# Fitting a helical minibinder to a universal stress protein

How do you cover a greasy surface while satisfying the charges along its edge? This site on a universal stress protein from Thermithiobacillus offered methionines, leucines and aromatic rings, bordered by glutamate and arginine side chains. A 91-residue minibinder met it with two helices, and a script chose substitutions to try, each time starting from the best design so far, the parent sequence. Every structure here, and every gain, loss or tie, was a computational estimate rather than a measurement.

Target sequence: MGSLFSHVLVPVDFSAHSERAALRGAILAQQMQAQLTLVHVFSPEFIHPYPEMVGEMMPPVMVDLGDQLRASAERGIQALADRLRQRHPDLRAEIIESTDRTGSAIVDFAGRIQADLIVIGSHGHSGLGRLLLGSTTDRVVHEAPCAVLVVK

Starting binder: DMNSAYKEQLDIIINYLKKRIKYVIKKLKSGGSNQKLFLKYLKYLRSLLKEYYKMRRKWNREHGEEDEDEEDEEDEEEIDEKIKIIEELVN

Predicted complex (target, then binder):
């Protein structure tokens, strides 16, 4: 006899569509008295596909890219969280680092925090046809261990 | 503002890629071992930079900041020209 959902996870990539998804997720979590977690997946490893070269090609000034991106992501997710805290004061905002694809990282994280709903953004319909899902969203829909709500 | 955070990340990545490409070109011009592997890495970095410039052009169009796009296009052409020269030297 609990609520329909207990823990809502919202992946964010700081685009307009992920902001719409976060607002919708926050409203749903508030109405259901569910926990709300925002997550941003940080994956800088795509820049260095040749690990045997990294030491020789990585002078010290270049190794702080991860720190810069993480700091920027932290500012972004906290700004979004602050705007949503009027609806959901106890929401959590997380940044996770992954060497895996973003969709797989989201699915794994949802399992770890026992989220039972993922609210994730999508592209809208194009003039030539429907753009149903991006590759990240498509993977989440197919692989998630829980319900997925796609926000257009 | 979330749009500002997205743009900030694009700028960070683009600036890093530009510095990395410049460094790899300098290493290739000085000669040494593994030049074919470094050239392959350089081409990969160039392909990444082009994708991120494309994303920045889209953001700039949506926010009326298209002046930056001309500079980015000139940079892409300059890098492609330098890579062509380096490819001839390595081969």

1. The first mutant changed binder methionine 2 to glutamate. Met2 had rested against the target's Phe14, Glu19 and Leu80. With this substitution, the binder was predicted to bind about as tightly, and the parent stayed. Glu2 lost the hydrophobic contacts and sat near the like charge of Glu19, a cost perhaps offset by new contacts from binder Gln9 and Leu10 to target Leu128.

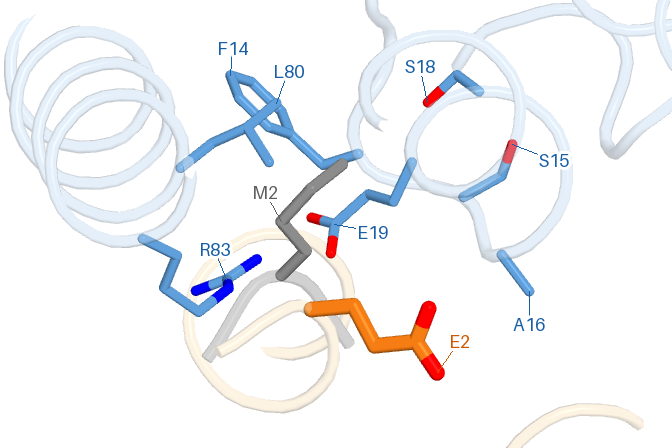
Methionine 2 to glutamate near target Phe14, Glu19 and Leu80, with the old side chain gray, the new one orange and target residues blue. Throughout, dashed lines are the polar contacts of just the one model drawn; only those that persist from model to model count as bonds in the text.

2. Next came tyrosine 23 to tryptophan, at a first-helix position touching target Met57 and Pro59. Against the parent sequence, the mutant tied on predicted affinity and was set aside. The larger ring also reached target Met62, apparently to little benefit.

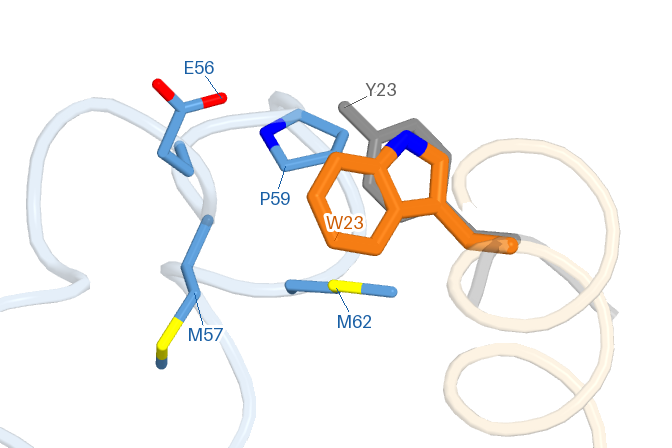
Tyrosine 23 to tryptophan beside target Met57, Pro59 and Met62.

3. This mutant combined alanine 5 to arginine, glutamate 8 to lysine and leucine 48 to valine. Ala5 had touched target Phe14 and Leu48 target Phe46, while Glu8 hydrogen-bonded to target Ser72 and formed a salt bridge with Arg75. Following these substitutions, the modelled complex showed severely impaired binding, and they were dropped. No reliable binding arrangement emerged. Positive charge near Arg75 was a plausible culprit, but no substitution was isolated.

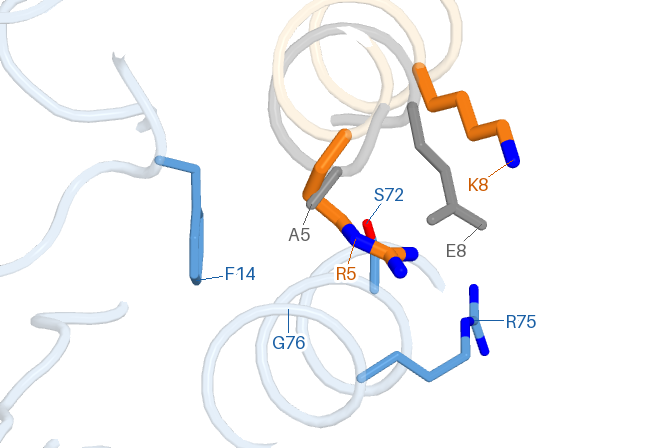
Alanine 5 to arginine and glutamate 8 to lysine near target Phe14, Ser72 and Arg75.

4. Methionine 2 to serine came with asparagine 3 to arginine and tyrosine 52 to methionine. Met2 had lain against target Phe14, Glu19 and Leu80, Asn3 had grazed Phe14, and Tyr52 had touched Phe46. The binder appeared to bind more tightly in the model, and this became the parent. Ser2 hydrogen-bonded to target Glu19 and Arg83, Arg3 made a backbone hydrogen bond with Glu19, and Met52 brushed Leu128. Polar partners may have suited this charged edge, though the three substitutions shared the credit.

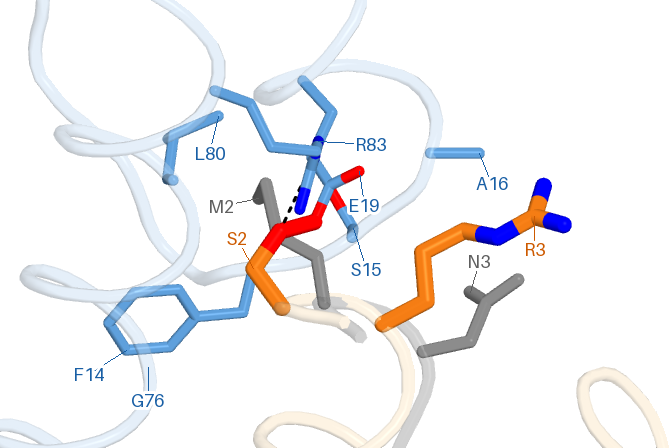
Methionine 2 to serine and asparagine 3 to arginine near target Phe14, Glu19 and Arg83.

5. Glutamine 9 to leucine replaced a polar side chain lying against target Leu69. The mutant lost heavily to the parent on predicted affinity and was discarded. Yet Leu9 kept Leu69 and added target Phe14, Ser72 and Leu128, so the contacts did not explain the loss.

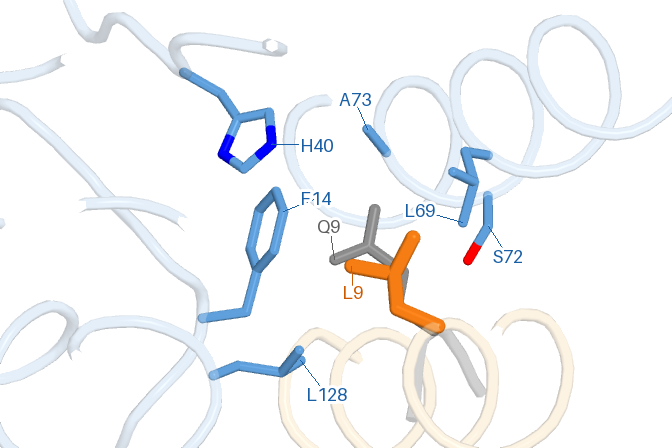
Glutamine 9 to leucine among target Phe14, Leu69, Ser72 and Leu128.

6. Isoleucine 12 to alanine shortened a side chain that met target Gln68 and Leu69. Computed binding was impaired, and Ile12 stayed. Alanine reached only Gln68, suggesting that the hydrophobic contact with Leu69 mattered.

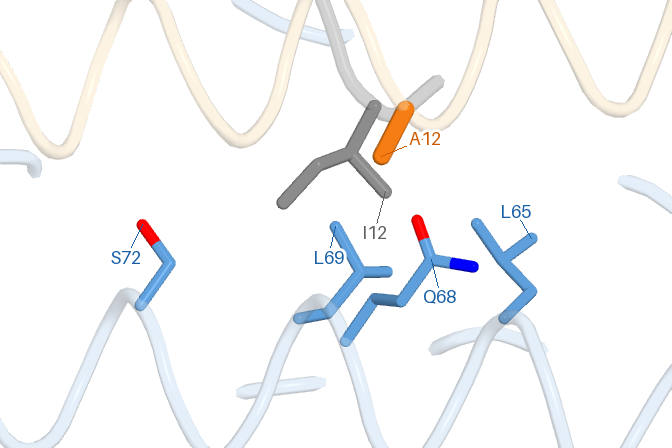
Isoleucine 12 to alanine opposite target Gln68 and Leu69.

7. Arginine 20 to leucine altered a residue that touched target Met57 and Met62 and hydrogen-bonded to the Met57 backbone. With leucine, the binder was predicted to bind more tightly, and the substitution was carried forward. Leu20 retained only the Met62 contact. Taking a charge out of this methionine-rich patch was probably worth more than the hydrogen bond.

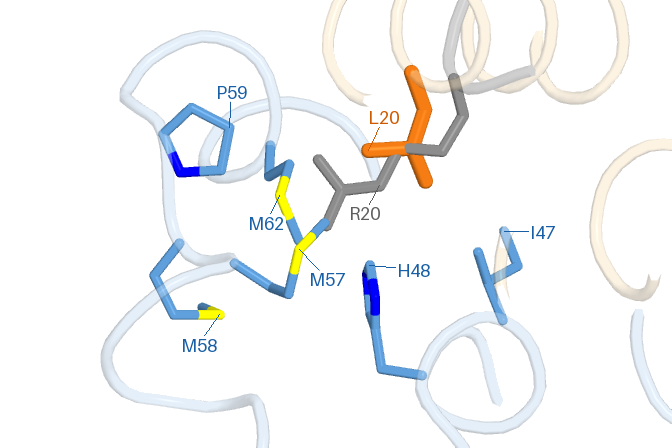
Arginine 20 to leucine near target Met57, Met58 and Met62.

8. Glutamate 8 to leucine changed the partner of target Ser72 and Arg75. Against the parent, this mutant lost on predicted affinity and was not kept. Leu8 still touched Ser72 but could supply neither the hydrogen bond nor the salt bridge, the likely reason for the decline.

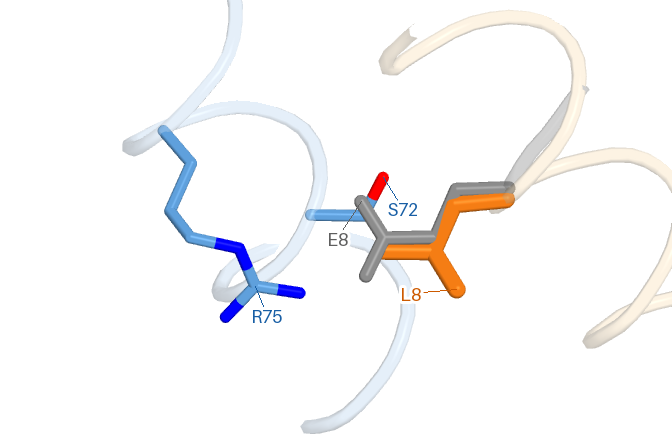
Glutamate 8 to leucine beside target Ser72 and Arg75.

9. Lysine 19 to serine trimmed a binder side chain that leaned on target Val61. The modelled complex showed essentially unchanged binding, and the parent remained. Ser19 made no lasting contact, while binder Tyr16 picked up Val61, so the lysine seemed dispensable.

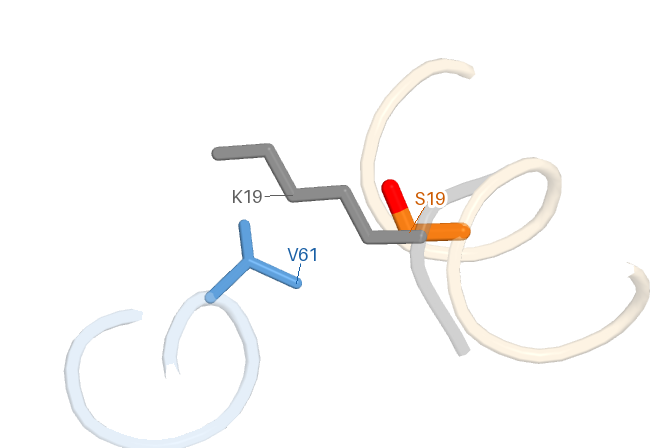
Lysine 19 to serine near target Val61.

10. The second helix received phenylalanine 38 to isoleucine, tyrosine 44 to isoleucine and glutamate 51 to serine. Phe38 had covered target Met53, Glu56 and Met57, Tyr44 had touched Pro49 and hydrogen-bonded to the Phe46 backbone, and Glu51 had met Leu128. The binder was predicted to bind far less tightly, and the mutant was dropped. Ile38 held only Met53, while Ile44 and Ser51 lost steady contact. The shorter side chains probably lacked reach, though their individual costs were unknown.

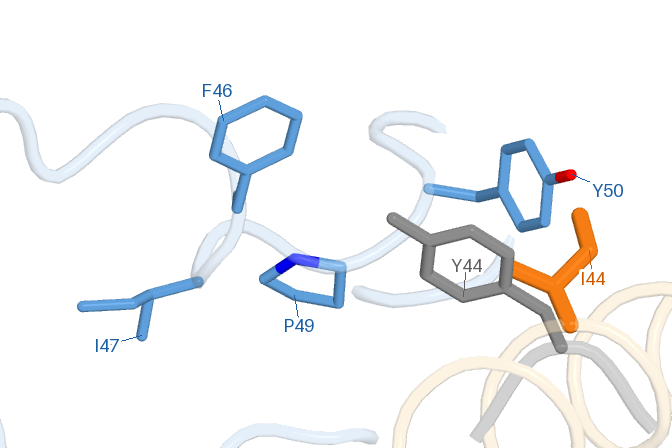
Tyrosine 44 to isoleucine near target Phe46 and Pro49.

11. Phenylalanine 38 to methionine was tried alone, at the position facing target Met53, Glu56 and Met57. It tied with the parent on predicted affinity, so Phe38 stayed. Met38 preserved contact with both target methionines, suggesting that a long, flexible hydrophobe could stand in for the ring.

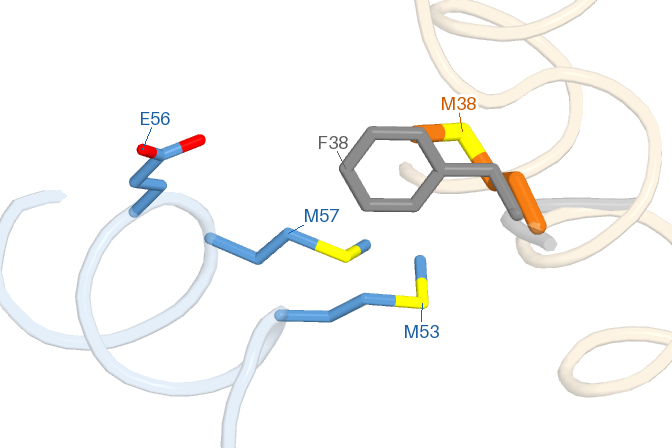
Phenylalanine 38 to methionine against target Met53, Glu56 and Met57.

12. This mutant carried serine 2 to methionine, leucine 20 to glutamate and methionine 52 to tyrosine. Here Ser2 had no steady partner, Leu20 touched target Met62, and Met52 touched Leu132. Following the substitutions, predicted binding was impaired, and none was kept. Met2 found no partner either, Glu20 only skimmed target Met57, Met58 and Val61, and Tyr52 grazed Phe46 and Leu128. Returning a charge to position 20 may have hurt, although two earlier substitutions were also reversed.

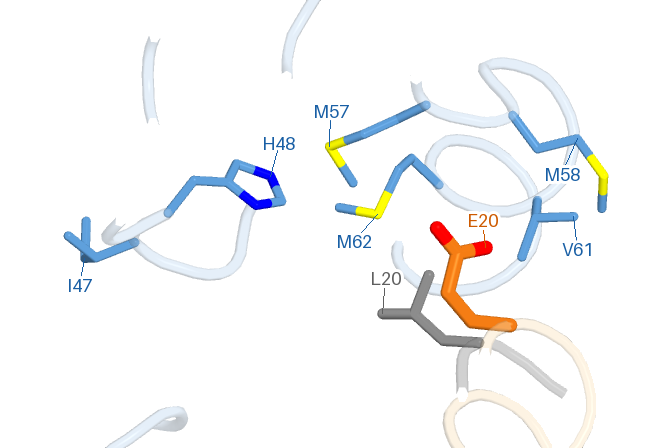
Leucine 20 to glutamate near target Met57, Met58, Val61 and Met62.

13. Isoleucine 12 to tyrosine was joined by valine 24 to leucine and leucine 37 to asparagine. Ile12 had met target Gln68 and Leu69, Val24 had brushed Met57, and Leu37 had lain on Glu52 and Met53. The binder appeared to bind much less tightly in the model, so the parent stood. Tyr12 missed Leu69, as alanine had, and neither Leu24 nor Asn37 held a contact. Lost hydrophobic cover on both helices probably contributed.

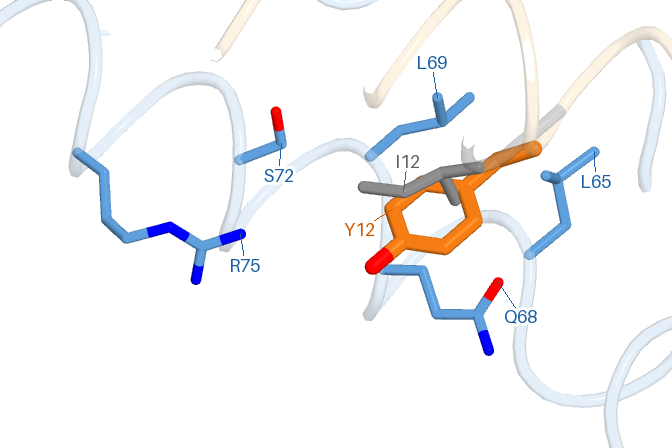
Isoleucine 12 to tyrosine opposite target Gln68 and Leu69.

14. Tyrosine 16 to threonine replaced a ring that touched target Ile47, Met62 and Leu65 and hydrogen-bonded to His48. The mutant won on predicted affinity and became the parent. Thr16 kept Ile47 and Leu65, and both it and binder Leu20 now reached target Val61. Hydrogen bonds to His48 from binder positions 16 and 41 disappeared, so the smaller side chain may have helped by letting the helix settle more comfortably.

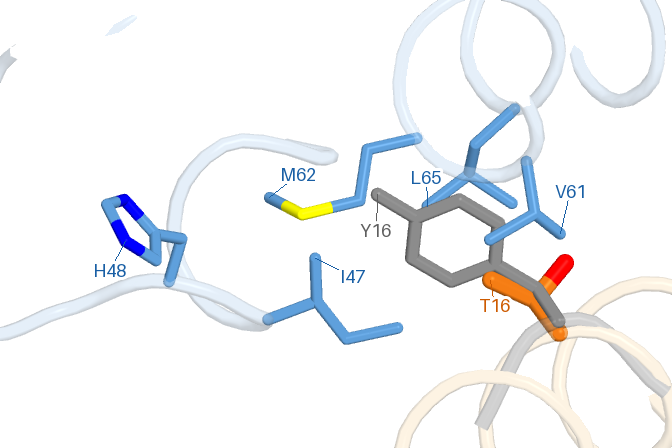
Tyrosine 16 to threonine among target Ile47, His48, Val61 and Leu65.

15. Serine 4 to leucine, leucine 10 to isoleucine and tyrosine 23 to methionine came together. Ser4 had no steady partner, Leu10 grazed target Leu133, and Tyr23 rested on Pro59. The modelled complex showed improved binding, and all three were carried forward. Met23 lay against target Met57 and Val61, a plausible hydrophobic match. Leu4 and Ile10 made no lasting contact, but indirect contributions could not be excluded.

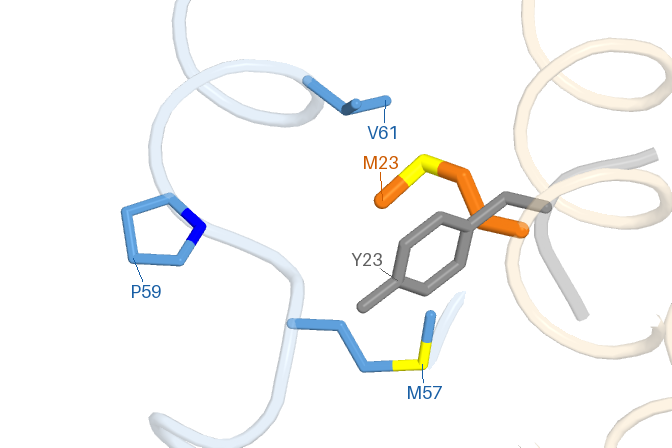
Tyrosine 23 to methionine near target Met57, Pro59 and Val61.

16. Another mutant combined serine 2 to arginine, glutamate 8 to aspartate and phenylalanine 38 to methionine. Ser2 had hydrogen-bonded to target Glu19 and touched Gly76 and Leu80, Glu8 had engaged Ser72 and Arg75, and Phe38 had covered Met53, Glu56 and Met57. The binder was predicted to bind less tightly, and the parent was retained. Arg2 formed a salt bridge with Glu19 but approached the like charge of Arg83. Asp8 kept Arg75 but lost Ser72, and Met38 held only Met53. Any of these might have contributed.

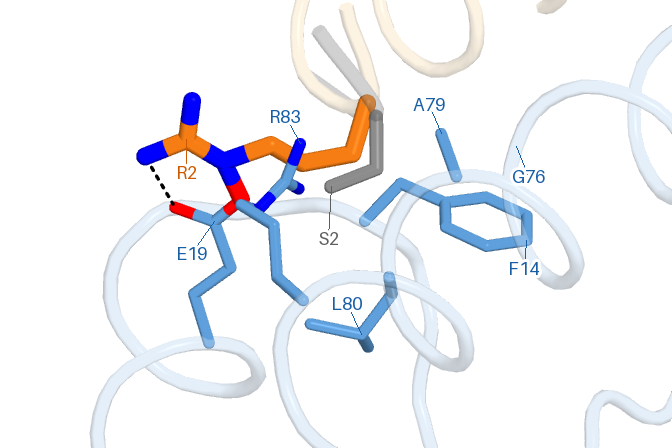
Serine 2 to arginine near target Glu19, Leu80 and Arg83.

17. Leucine 17 to phenylalanine enlarged a side chain resting on target Ile47. Against the parent, the mutant lost badly on predicted affinity and was discarded. Phe17 merely grazed target Phe46, and binder Leu20 also lost Ile47, suggesting that the ring disturbed the fit around it.

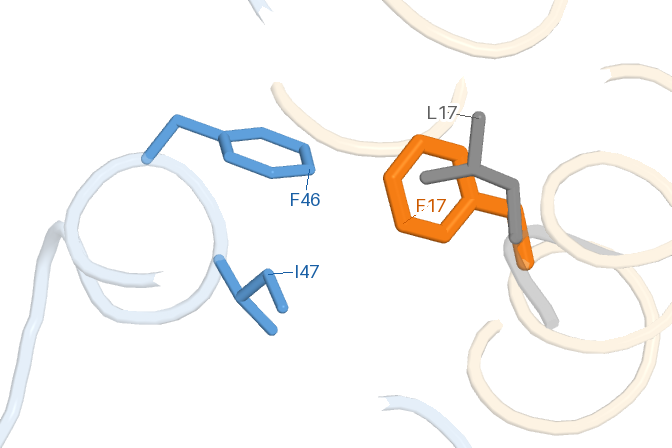
Leucine 17 to phenylalanine beside target Phe46 and Ile47.

The best design overall was mutant 15, with a confidently modelled interface and far better predicted binding than the start. It carried Ser2, Arg3, Leu4, Ile10, Thr16, Leu20, Met23 and Met52.

Final binder: DSRLAYKEQIDIIINTLKKLIKMVIKKLKSGGSNQKLFLKYLKYLRSLLKEMYKMRRKWNREHGEEDEDEEDEEDEEEIDEKIKIIEELVN

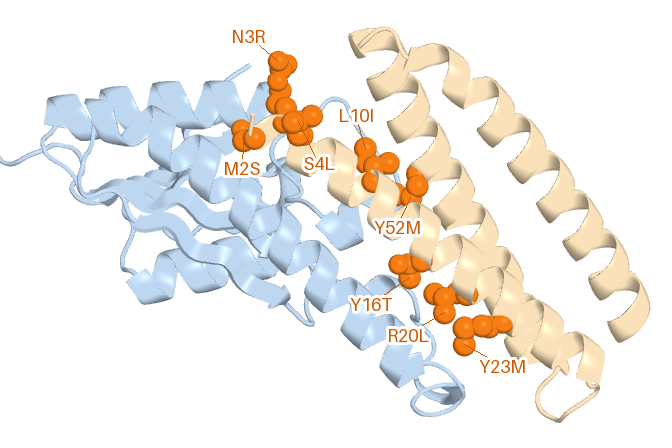
The final complex, with the target pale blue, the binder pale orange and side chains that differ from the start as orange spheres.

For this target, the predictions favored modestly sized, uncharged side chains along the hydrophobic stretch of the binder's first helix: Ile12 on target Leu69, Thr16 on Leu65, Leu17 on Ile47, and Leu20 and Met23 near Val61. On the second helix, they favored keeping long hydrophobes and rings, with Leu37 and Phe38 over target Met53, and Tyr41 and Tyr44 hydrogen-bonded to the backbone at Ile47 and Phe46. Polar residues had their places too: Glu8 for target Ser72 and Arg75, Gln9 beside Leu69 and, less certainly, Ser2 and Arg3 by Glu19. The choices to avoid were a ring at position 17, alanine at 12, leucine at 8 or 9 and, probably, a charge at 20. Extra contacts alone were a poor guide to predicted affinity.